# Side-chain recognition between a minibinder and an arsenate reductase

The starting design, a helical minibinder of 89 residues, lay with its first helix across an arsenate reductase from Actinomycetes.

Target sequence: MTSWTPDACTLPTAEQPLRVAEFDALFADAVQRVERPGDGRLRLVLDGAAEERARELAERETRCCSFFTFAFTSAREGEDTVVMEVTVPDEHAAVVEAMADRAEAVRSTS

Starting design: SMSERYIAFFALLIFIDQFRKGERDPEKIVKSFKRKQLEALIRFHEELGGSEEFRKIFRRILGDEKEAEEGIKLFKEFIEAAKEALKNN

Predicted structure:
């Protein structure tokens, strides 16, 4: 069985890197900290101003690629931040490792 | 698989960053990568290298035809350096 349905991703191959570039831009613009709980989980502490943008991107990704789960929670009191948690099944854990590595590489230090 | 494609594309953006910064030594660029990233990029190149889709990816990310051509040329040299590095690890 060579069906494409197990991944449930509908983006054409040429558009996939553009979606990845949108995540990259979000990381560069808004990520303050990267936390790695393990087990296919990634937590990104984002500037609170980026919450709507991050939720919209996550929603679009969920529609095209069903193995991602995104959750958003408030960060600590007094901080204008939001926590974006990305979870994948264990067989896809390398994807969140790649996301975490990239988010750390591009995040702003200022 | 699709998850390997995401790994390859995030790694490709790391390569593009090095190219934009002016780095042109393929062996030095390879040192910025983990083994899984190099393997994913080698497979990506095996699947799409030389195709119009491959060229389109570089054109859209870099936004300039001349830079895309230069980036593709360096990427091919980088792939050969990556294969060599993996032999020794």
């Amino acid at each position: 069985m060579t069906s494409w349905t197990p991944d449930a991703c509908t983006l054409p191959t040429a558009e996939q890197p553009l979606r990845v570039a949108e995540f990259d831009a979000l990381f560069a613009d808004a990520v303050q900290r990267v936390e790695r709980p393990g087990d296919g989980r990634l937590r990104l502490v984002l500037d609170g101003a980026a919450e709507e943008r991050a939720r919209e991107l996550a929603e679009r990704e969920t529609r095209c690629c069903s193995f991602f789960t995104f959750a958003f929670t408030s960060a600590r009191e007094g901080e204008d931040t939001v926590v974006m948690e990305v979870t994948v099944p264990d067989e896809h854990a390398a994807v969140v490792e790649a996301m975490a590595d990239r988010a750390e590489a591009v995040r702003s230090t200022s | 698989s699709m998850s390997e494609r995401y790994i390859a594309f995030f790694a490709l953006l790391i390569f593009i960053d090095q190219f934009r910064k002016g780095e042109r030594d393929p062996e030095k660029i390879v040192k910025s990568f983990k083994r899984k990233q190099l393997e994913a990029l080698i497979r990506f190149h095996e699947e799409l290298g030389g195709s119009e889709e491959f060229r389109k990816i570089f054109r859209r990310i870099l936004g300039d035809e001349k830079e895309a051509e230069e980036g593709i040329k360096l990427f091919k040299e980088f792939i050969e350096a990556a294969k060599e590095a993996l032999k020794n690890n």

Along that helix, the binder's Tyr6, Phe9, Phe10 and Leu13 gathered around the target's Val20. Binder Asp17 and Lys34 formed salt bridges with target Arg102 and Asp101, respectively, while the fourth helix rested against the target between Thr13 and Leu18.

All structures and outcomes here came from a structure prediction model, and real binding may differ. Each trial introduced mutations into the best binder so far, the incumbent, and was judged against it.

## Trial 1: p.Lys36Arg

With p.Lys36Arg, the ranking was essentially unchanged, and the starting design remained the incumbent. Lys36, in the binder's third helix, had no stable contact with the target. Arginine reached the target's Ala94, but this added contact brought no evident benefit.

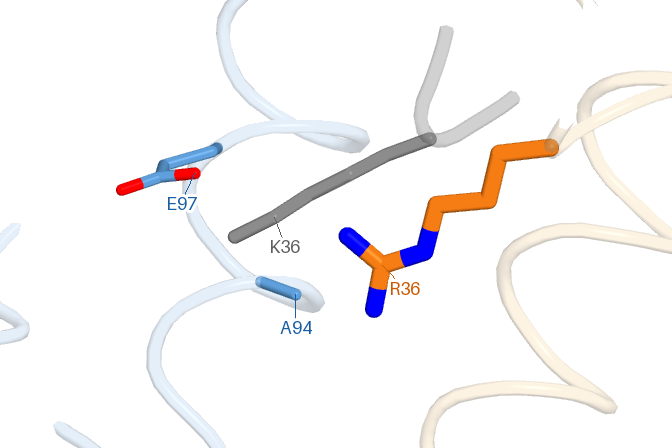
The p.Lys36Arg site near target Ala94 and Glu97, with the old side chain gray, the new one orange and target residues blue, as in all close-ups. Dashes in these pictures mark polar contacts in a single prediction; some don't hold up in repeat predictions, and the text doesn't count them.

## Trial 2: p.Lys34Arg + p.Leu48Ile

The pair p.Lys34Arg + p.Leu48Ile ranked worse and was dropped. The binder's loop residue Lys34 had paired with target Asp101, while Leu48 in helix 3 only grazed target Thr13. Arginine preserved the positive charge, yet the variant could not be placed reliably on the target, leaving the cause unresolved.

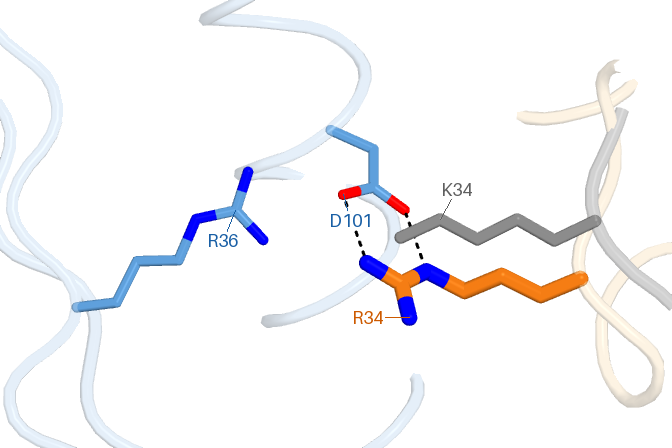
Binder p.Lys34Arg with the target's Arg36 and Asp101.

## Trial 3: p.Leu13Ile + p.Ile61Leu

Predicted affinity rose with p.Leu13Ile + p.Ile61Leu, making this variant the incumbent. In helix 1, Ile13 retained leucine's contacts with target Ala21 and Asp24, though not with Val20 in this model. In helix 4, Leu61 settled against target Leu18, whereas isoleucine had merely brushed Pro17. Shifting the branch points may have improved the nonpolar fit, but neither mutation was tested alone.

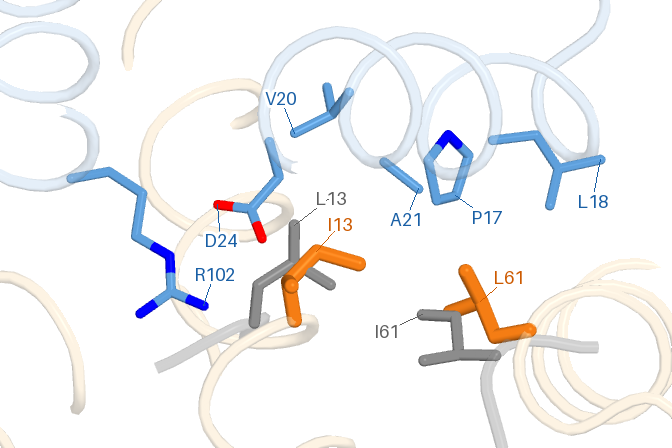
Binder p.Leu13Ile + p.Ile61Leu beside target Pro17, Leu18, Val20, Ala21 and Asp24.

## Trial 4: p.Ile7Met + p.Ile13Glu

Combining p.Ile7Met + p.Ile13Glu lowered predicted affinity, and the incumbent stood. These first-helix isoleucines had lain against the target, Ile7 on Ala94 and Ile13 on Ala21 and Asp24. No trustworthy pose emerged for the variant. Repulsion between the new glutamate and Asp24 was a plausible cause, although the methionine could have contributed.

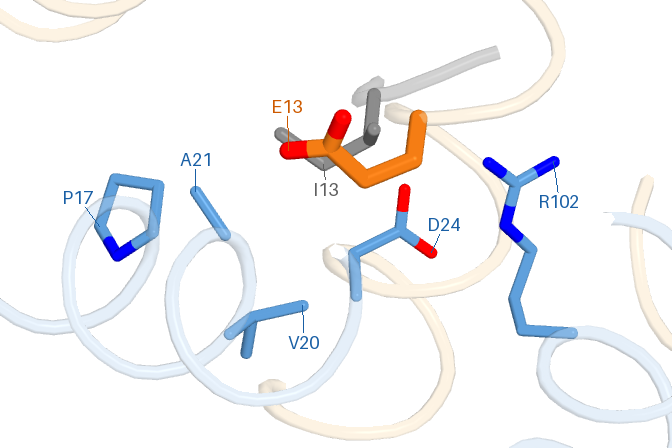
Binder p.Ile13Glu near target Val20, Ala21 and Asp24.

## Trial 5: p.Tyr6Gln + p.Phe9Ile

The variant p.Tyr6Gln + p.Phe9Ile ranked far worse and was discarded. Binder Tyr6 had nestled among target Val20, Phe67, Phe68 and Val95 and hydrogen-bonded to Glu61, while Phe9 covered Gln16, Pro17 and Val20. Without both rings, the binding arrangement became uncertain. Glutamine seemed a poor match for the largely nonpolar pocket, but its effect could not be separated from that of isoleucine.

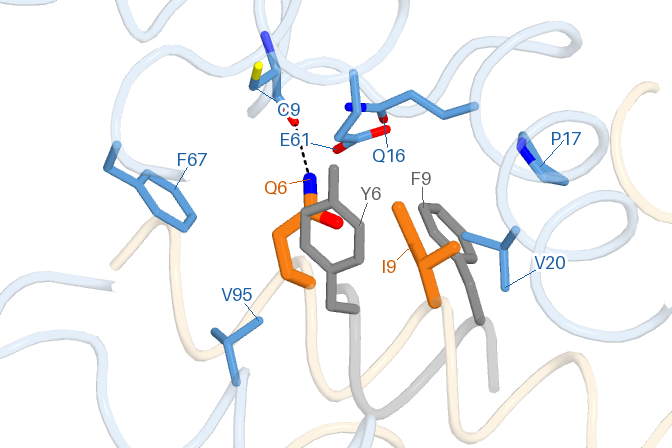
Binder p.Tyr6Gln + p.Phe9Ile amid target Gln16, Pro17, Val20, Glu61, Phe67 and Val95.

## Trial 6: p.Tyr6Ile

On its own, p.Tyr6Ile made predicted affinity fall, so tyrosine stayed. Isoleucine still touched target Phe67, Phe68 and Val95, but lost Val20 and the hydrogen bond to Glu61. Binder Glu53 also left target Ala14. Hydrophobicity alone was apparently insufficient in a pocket that suited tyrosine's longer reach.

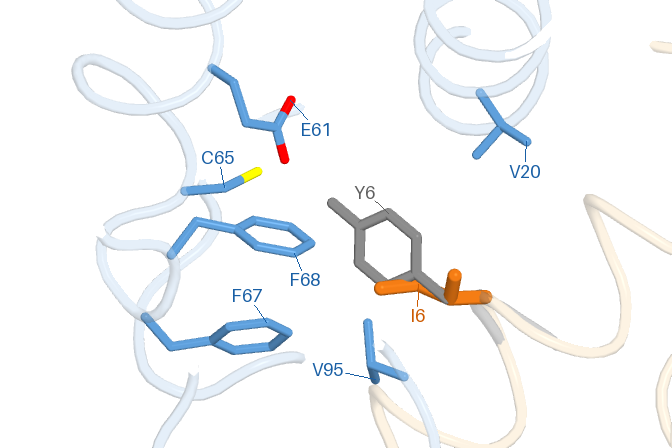
Binder p.Tyr6Ile among target Val20, Glu61, Phe67, Phe68 and Val95.

## Trial 7: p.Arg5Glu + p.Phe10Ile

A large rise in predicted affinity followed p.Arg5Glu + p.Phe10Ile, and both were carried forward. In the incumbent, Arg5 only skimmed target Thr13 and Gln16. Glu5 instead lay against target Trp4 and hydrogen-bonded to its backbone, and binder Ala8, Phe9 and Phe44 also met that tryptophan. Ile10 kept phenylalanine's contacts with target Met99 and Arg102, exchanging Val20 and Phe27 for Ala98.

Binder Tyr6 lost its Glu61 hydrogen bond and Phe67 contact, and Met2 left target Cys9. The helix appeared to have reseated, with neither mutation separately accountable for the gain.

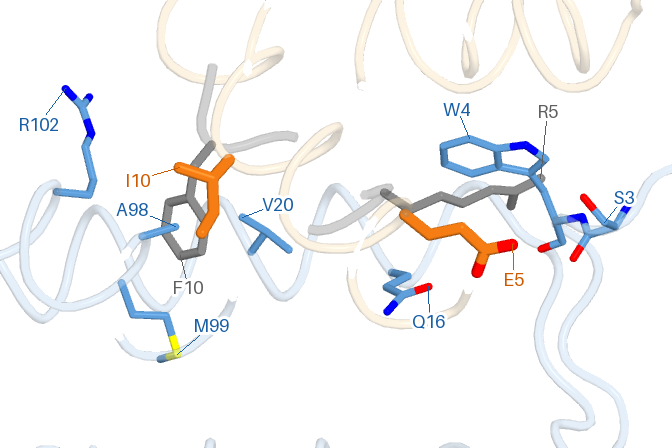
Binder p.Arg5Glu + p.Phe10Ile with target Trp4, Val20, Ala98, Met99 and Arg102.

## Trial 8: p.Phe9Ser

The mutation p.Phe9Ser ranked better and joined the incumbent. Serine gave up the ring's contact with target Trp4 but kept Gln16, Pro17 and Val20, adding a hydrogen bond to Gln16. Binder Glu5 gained a backbone hydrogen bond with that glutamine, Tyr6 leaned against it, and Ile10 reached Val20. The small polar side chain probably let the helix sit closer.

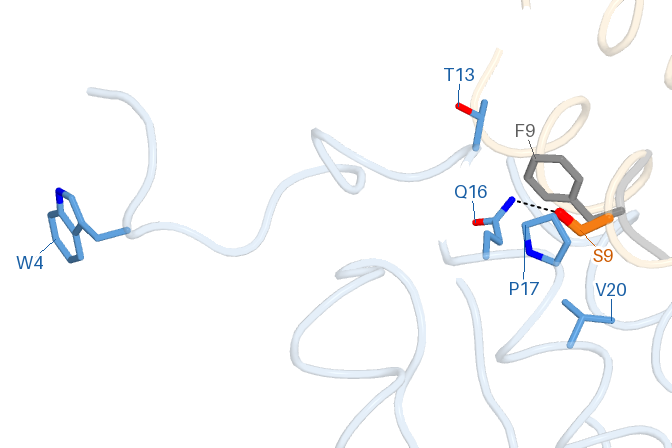
Binder p.Phe9Ser beside target Trp4, Gln16, Pro17 and Val20.

## Trial 9: p.Leu12Tyr

Predicted affinity fell with p.Leu12Tyr, which was not retained. Leu12 in helix 1 had rested on target Pro17, whereas tyrosine found no lasting partner. Also lost were the binder's Glu5 hydrogen bond to Gln16, its Ile13 contact with Asp24 and a salt bridge from Arg60 to target Glu15. The bulkier ring may have unsettled the neighboring interface.

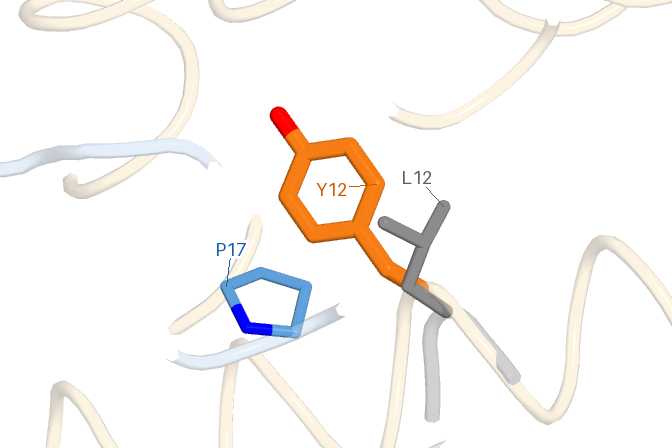
Binder p.Leu12Tyr near target Pro17.

## Trial 10: p.Glu5Gln + p.Phe44Glu

After p.Glu5Gln + p.Phe44Glu, predicted affinity held about level, and the incumbent was kept. Gln5 preserved the backbone hydrogen bond with target Gln16, suggesting that a negative charge was unnecessary there. Position 44, in helix 3, made no consistent target contact as either phenylalanine or glutamate.

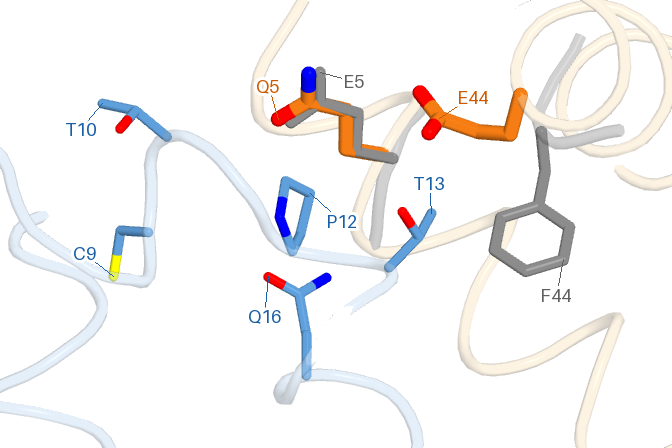
Binder p.Glu5Gln + p.Phe44Glu, shown with target Cys9, Thr13 and Gln16.

## Trial 11: p.Ser3Leu + p.Leu48Tyr

Predicted affinity fell sharply with p.Ser3Leu + p.Leu48Tyr, and both were rejected. Leu3 traded serine's hydrogen bond to target His92 for nonpolar contacts with Ala94 and Val95. Position 48 stayed clear of the target before and after. Binder Met2 lost His92, Glu5 lost its bond to Gln16, and Tyr6 lost Met99. Leucine may have displaced the start of the helix, though an indirect effect of Tyr48 remained possible.

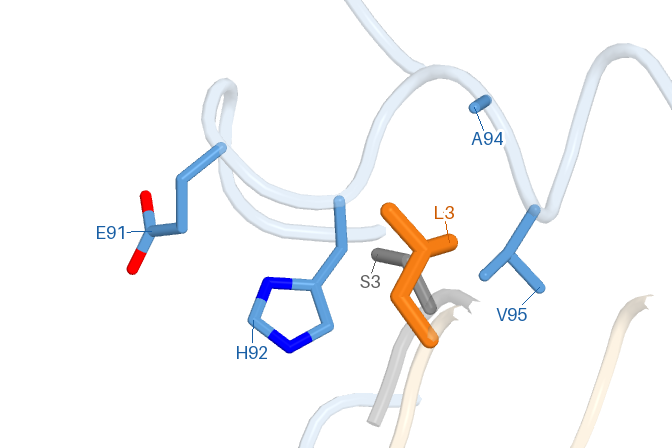
Binder p.Ser3Leu beside target His92, Ala94 and Val95.

## Trial 12: p.Met2Phe + p.Leu61Arg

The combination p.Met2Phe + p.Leu61Arg ranked much worse, leaving the incumbent in place. Binder Met2 had touched target Phe67 and His92, and phenylalanine extended this to Pro6, Cys9, Cys65, Phe68 and Val95. Arg61, however, abandoned leucine's contact with target Leu18 and only grazed Ala21 and Asp24. Binder Ile13 lost a contact it had by then made with Val20. Either crowding by the ring or a charge beside Leu18 could have been responsible.

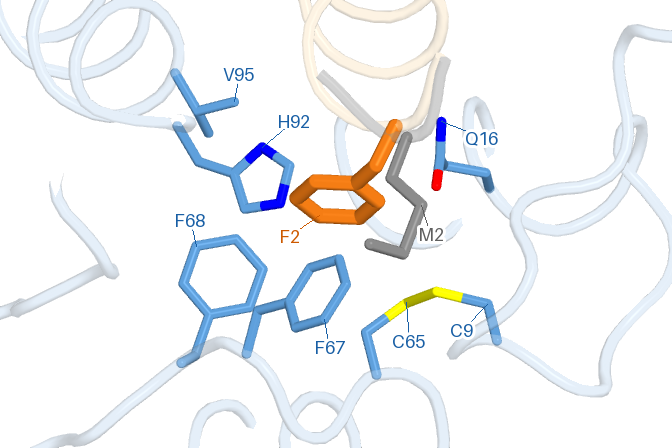
Binder p.Met2Phe among target Cys9, Cys65, Phe67, Phe68, His92 and Val95.

## Trial 13: p.Ile13Met

With p.Ile13Met the design ranked worse, and isoleucine was retained. Methionine kept target Ala21 and Asp24 but missed Val20. Binder Ile10 also lost Val20, Met2 lost His92, and the Arg60 salt bridge to Glu15 disappeared. A compact, branched side chain seemed to seat the helix better than a long, flexible one.

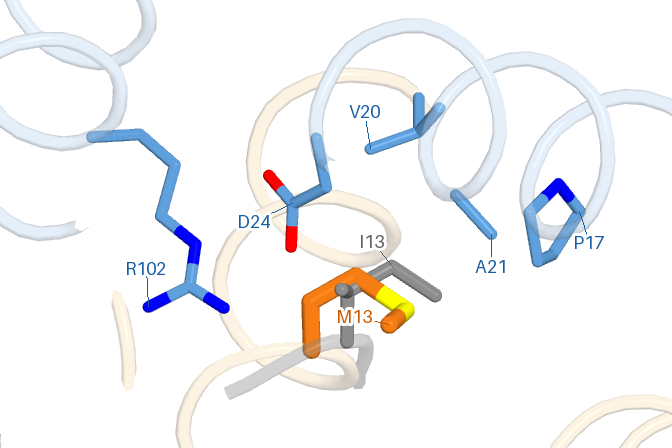
Binder p.Ile13Met against target Val20, Ala21 and Asp24.

## Trial 14: p.Lys34Gln

The mutation p.Lys34Gln reduced predicted affinity and was set aside. Lysine's salt bridge with target Asp101 gave way to a glancing contact from neutral glutamine. The lost charge pair was the likely cost, although the earlier variant containing Arg34 suggested that charge alone might not suffice.

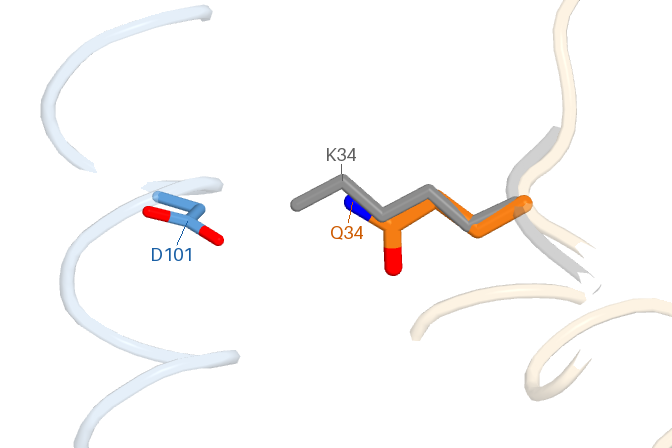
Binder p.Lys34Gln opposite target Asp101.

## Trial 15: p.Leu12Met + p.Arg60Ser

The design carrying p.Leu12Met + p.Arg60Ser ranked below the incumbent and went no further. Like tyrosine before it, Met12 failed to hold leucine's contact with target Pro17. In helix 4, Ser60 still touched target Leu18 but could not replace arginine's salt bridge to Glu15. Either loss might have mattered.

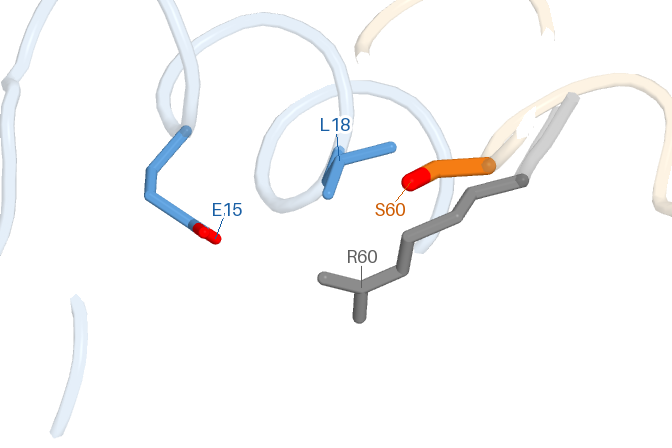
Binder p.Arg60Ser near target Glu15 and Leu18.

## Trial 16: p.Ile10Ser

A steep fall in predicted affinity accompanied p.Ile10Ser, so Ile10 remained. Isoleucine had filled the space between target Val20, Ala98 and Arg102, which serine scarcely reached. Binder Ser9 lost Val20, Tyr6 lost Met99, and Glu5 lost its bond to Gln16. Unlike its neighbor at position 9, this site evidently needed nonpolar bulk.

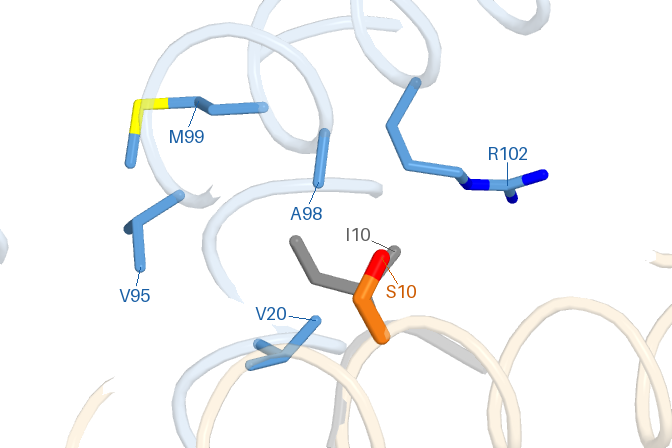
Binder p.Ile10Ser among target Val20, Ala98, Met99 and Arg102.

## Trial 17: p.Tyr6Glu + p.Ser9Asn

The pair p.Tyr6Glu + p.Ser9Asn ranked far worse and was not adopted. Binder Tyr6 had contacted target Gln16, Val20, Glu61, Phe68, Val95 and Met99, while Ser9 hydrogen-bonded to Gln16. The variant's placement was too uncertain to assign new contacts. Burying a carboxylate near Glu61 would probably have been costly, and asparagine may have crowded serine's niche.

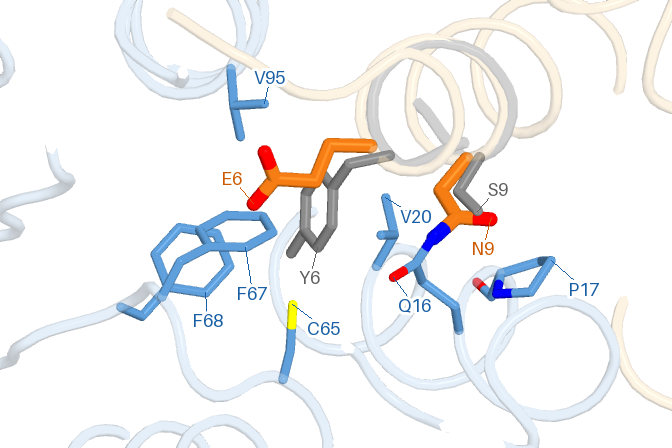
Binder p.Tyr6Glu + p.Ser9Asn, laid onto the earlier design's pose, with target Gln16, Pro17, Val20, Phe68 and Val95.

## The final design

The best design was the incumbent from trial 8, carrying p.Arg5Glu + p.Phe9Ser + p.Phe10Ile + p.Leu13Ile + p.Ile61Leu. It ranked far better than the starting design, and its interface was predicted with confidence.

Final sequence: SMSEEYIASIALIIFIDQFRKGERDPEKIVKSFKRKQLEALIRFHEELGGSEEFRKIFRRLLGDEKEAEEGIKLFKEFIEAAKEALKNN

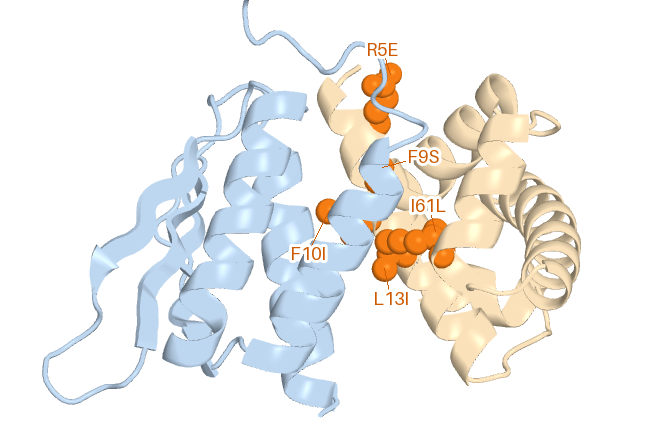
The final complex, with the target pale blue, the binder pale orange and side chains differing from the start as orange spheres.

## What the target wants from a binder

The predictions favored a first helix fitted closely around the target's Val20. On the binder, this meant tyrosine at position 6 for the pocket by Phe68 and Val95, a small hydrogen-bonding serine at 9 facing Gln16, and branched nonpolar side chains at 10 and 13. Position 5 accepted glutamate or glutamine.

Around this core, the preferred design used Leu12 against target Pro17 and Leu61 against Leu18, with Met2 and Ser3 beside His92. Binder Asp17, Lys34 and Arg60 complemented target Arg102, Asp101 and Glu15, respectively, though only Lys34 was tested alone.

The predictions argued against replacing Tyr6, shrinking position 10 to serine, lengthening 12 or 13, or neutralizing 34. Paired mutations gave less certain warnings against an acid at 13, a charge at 61 and added bulk at 2 or 3. Extra contacts did not by themselves raise predicted affinity, and the poorer variants often disturbed neighboring contacts as well as their own.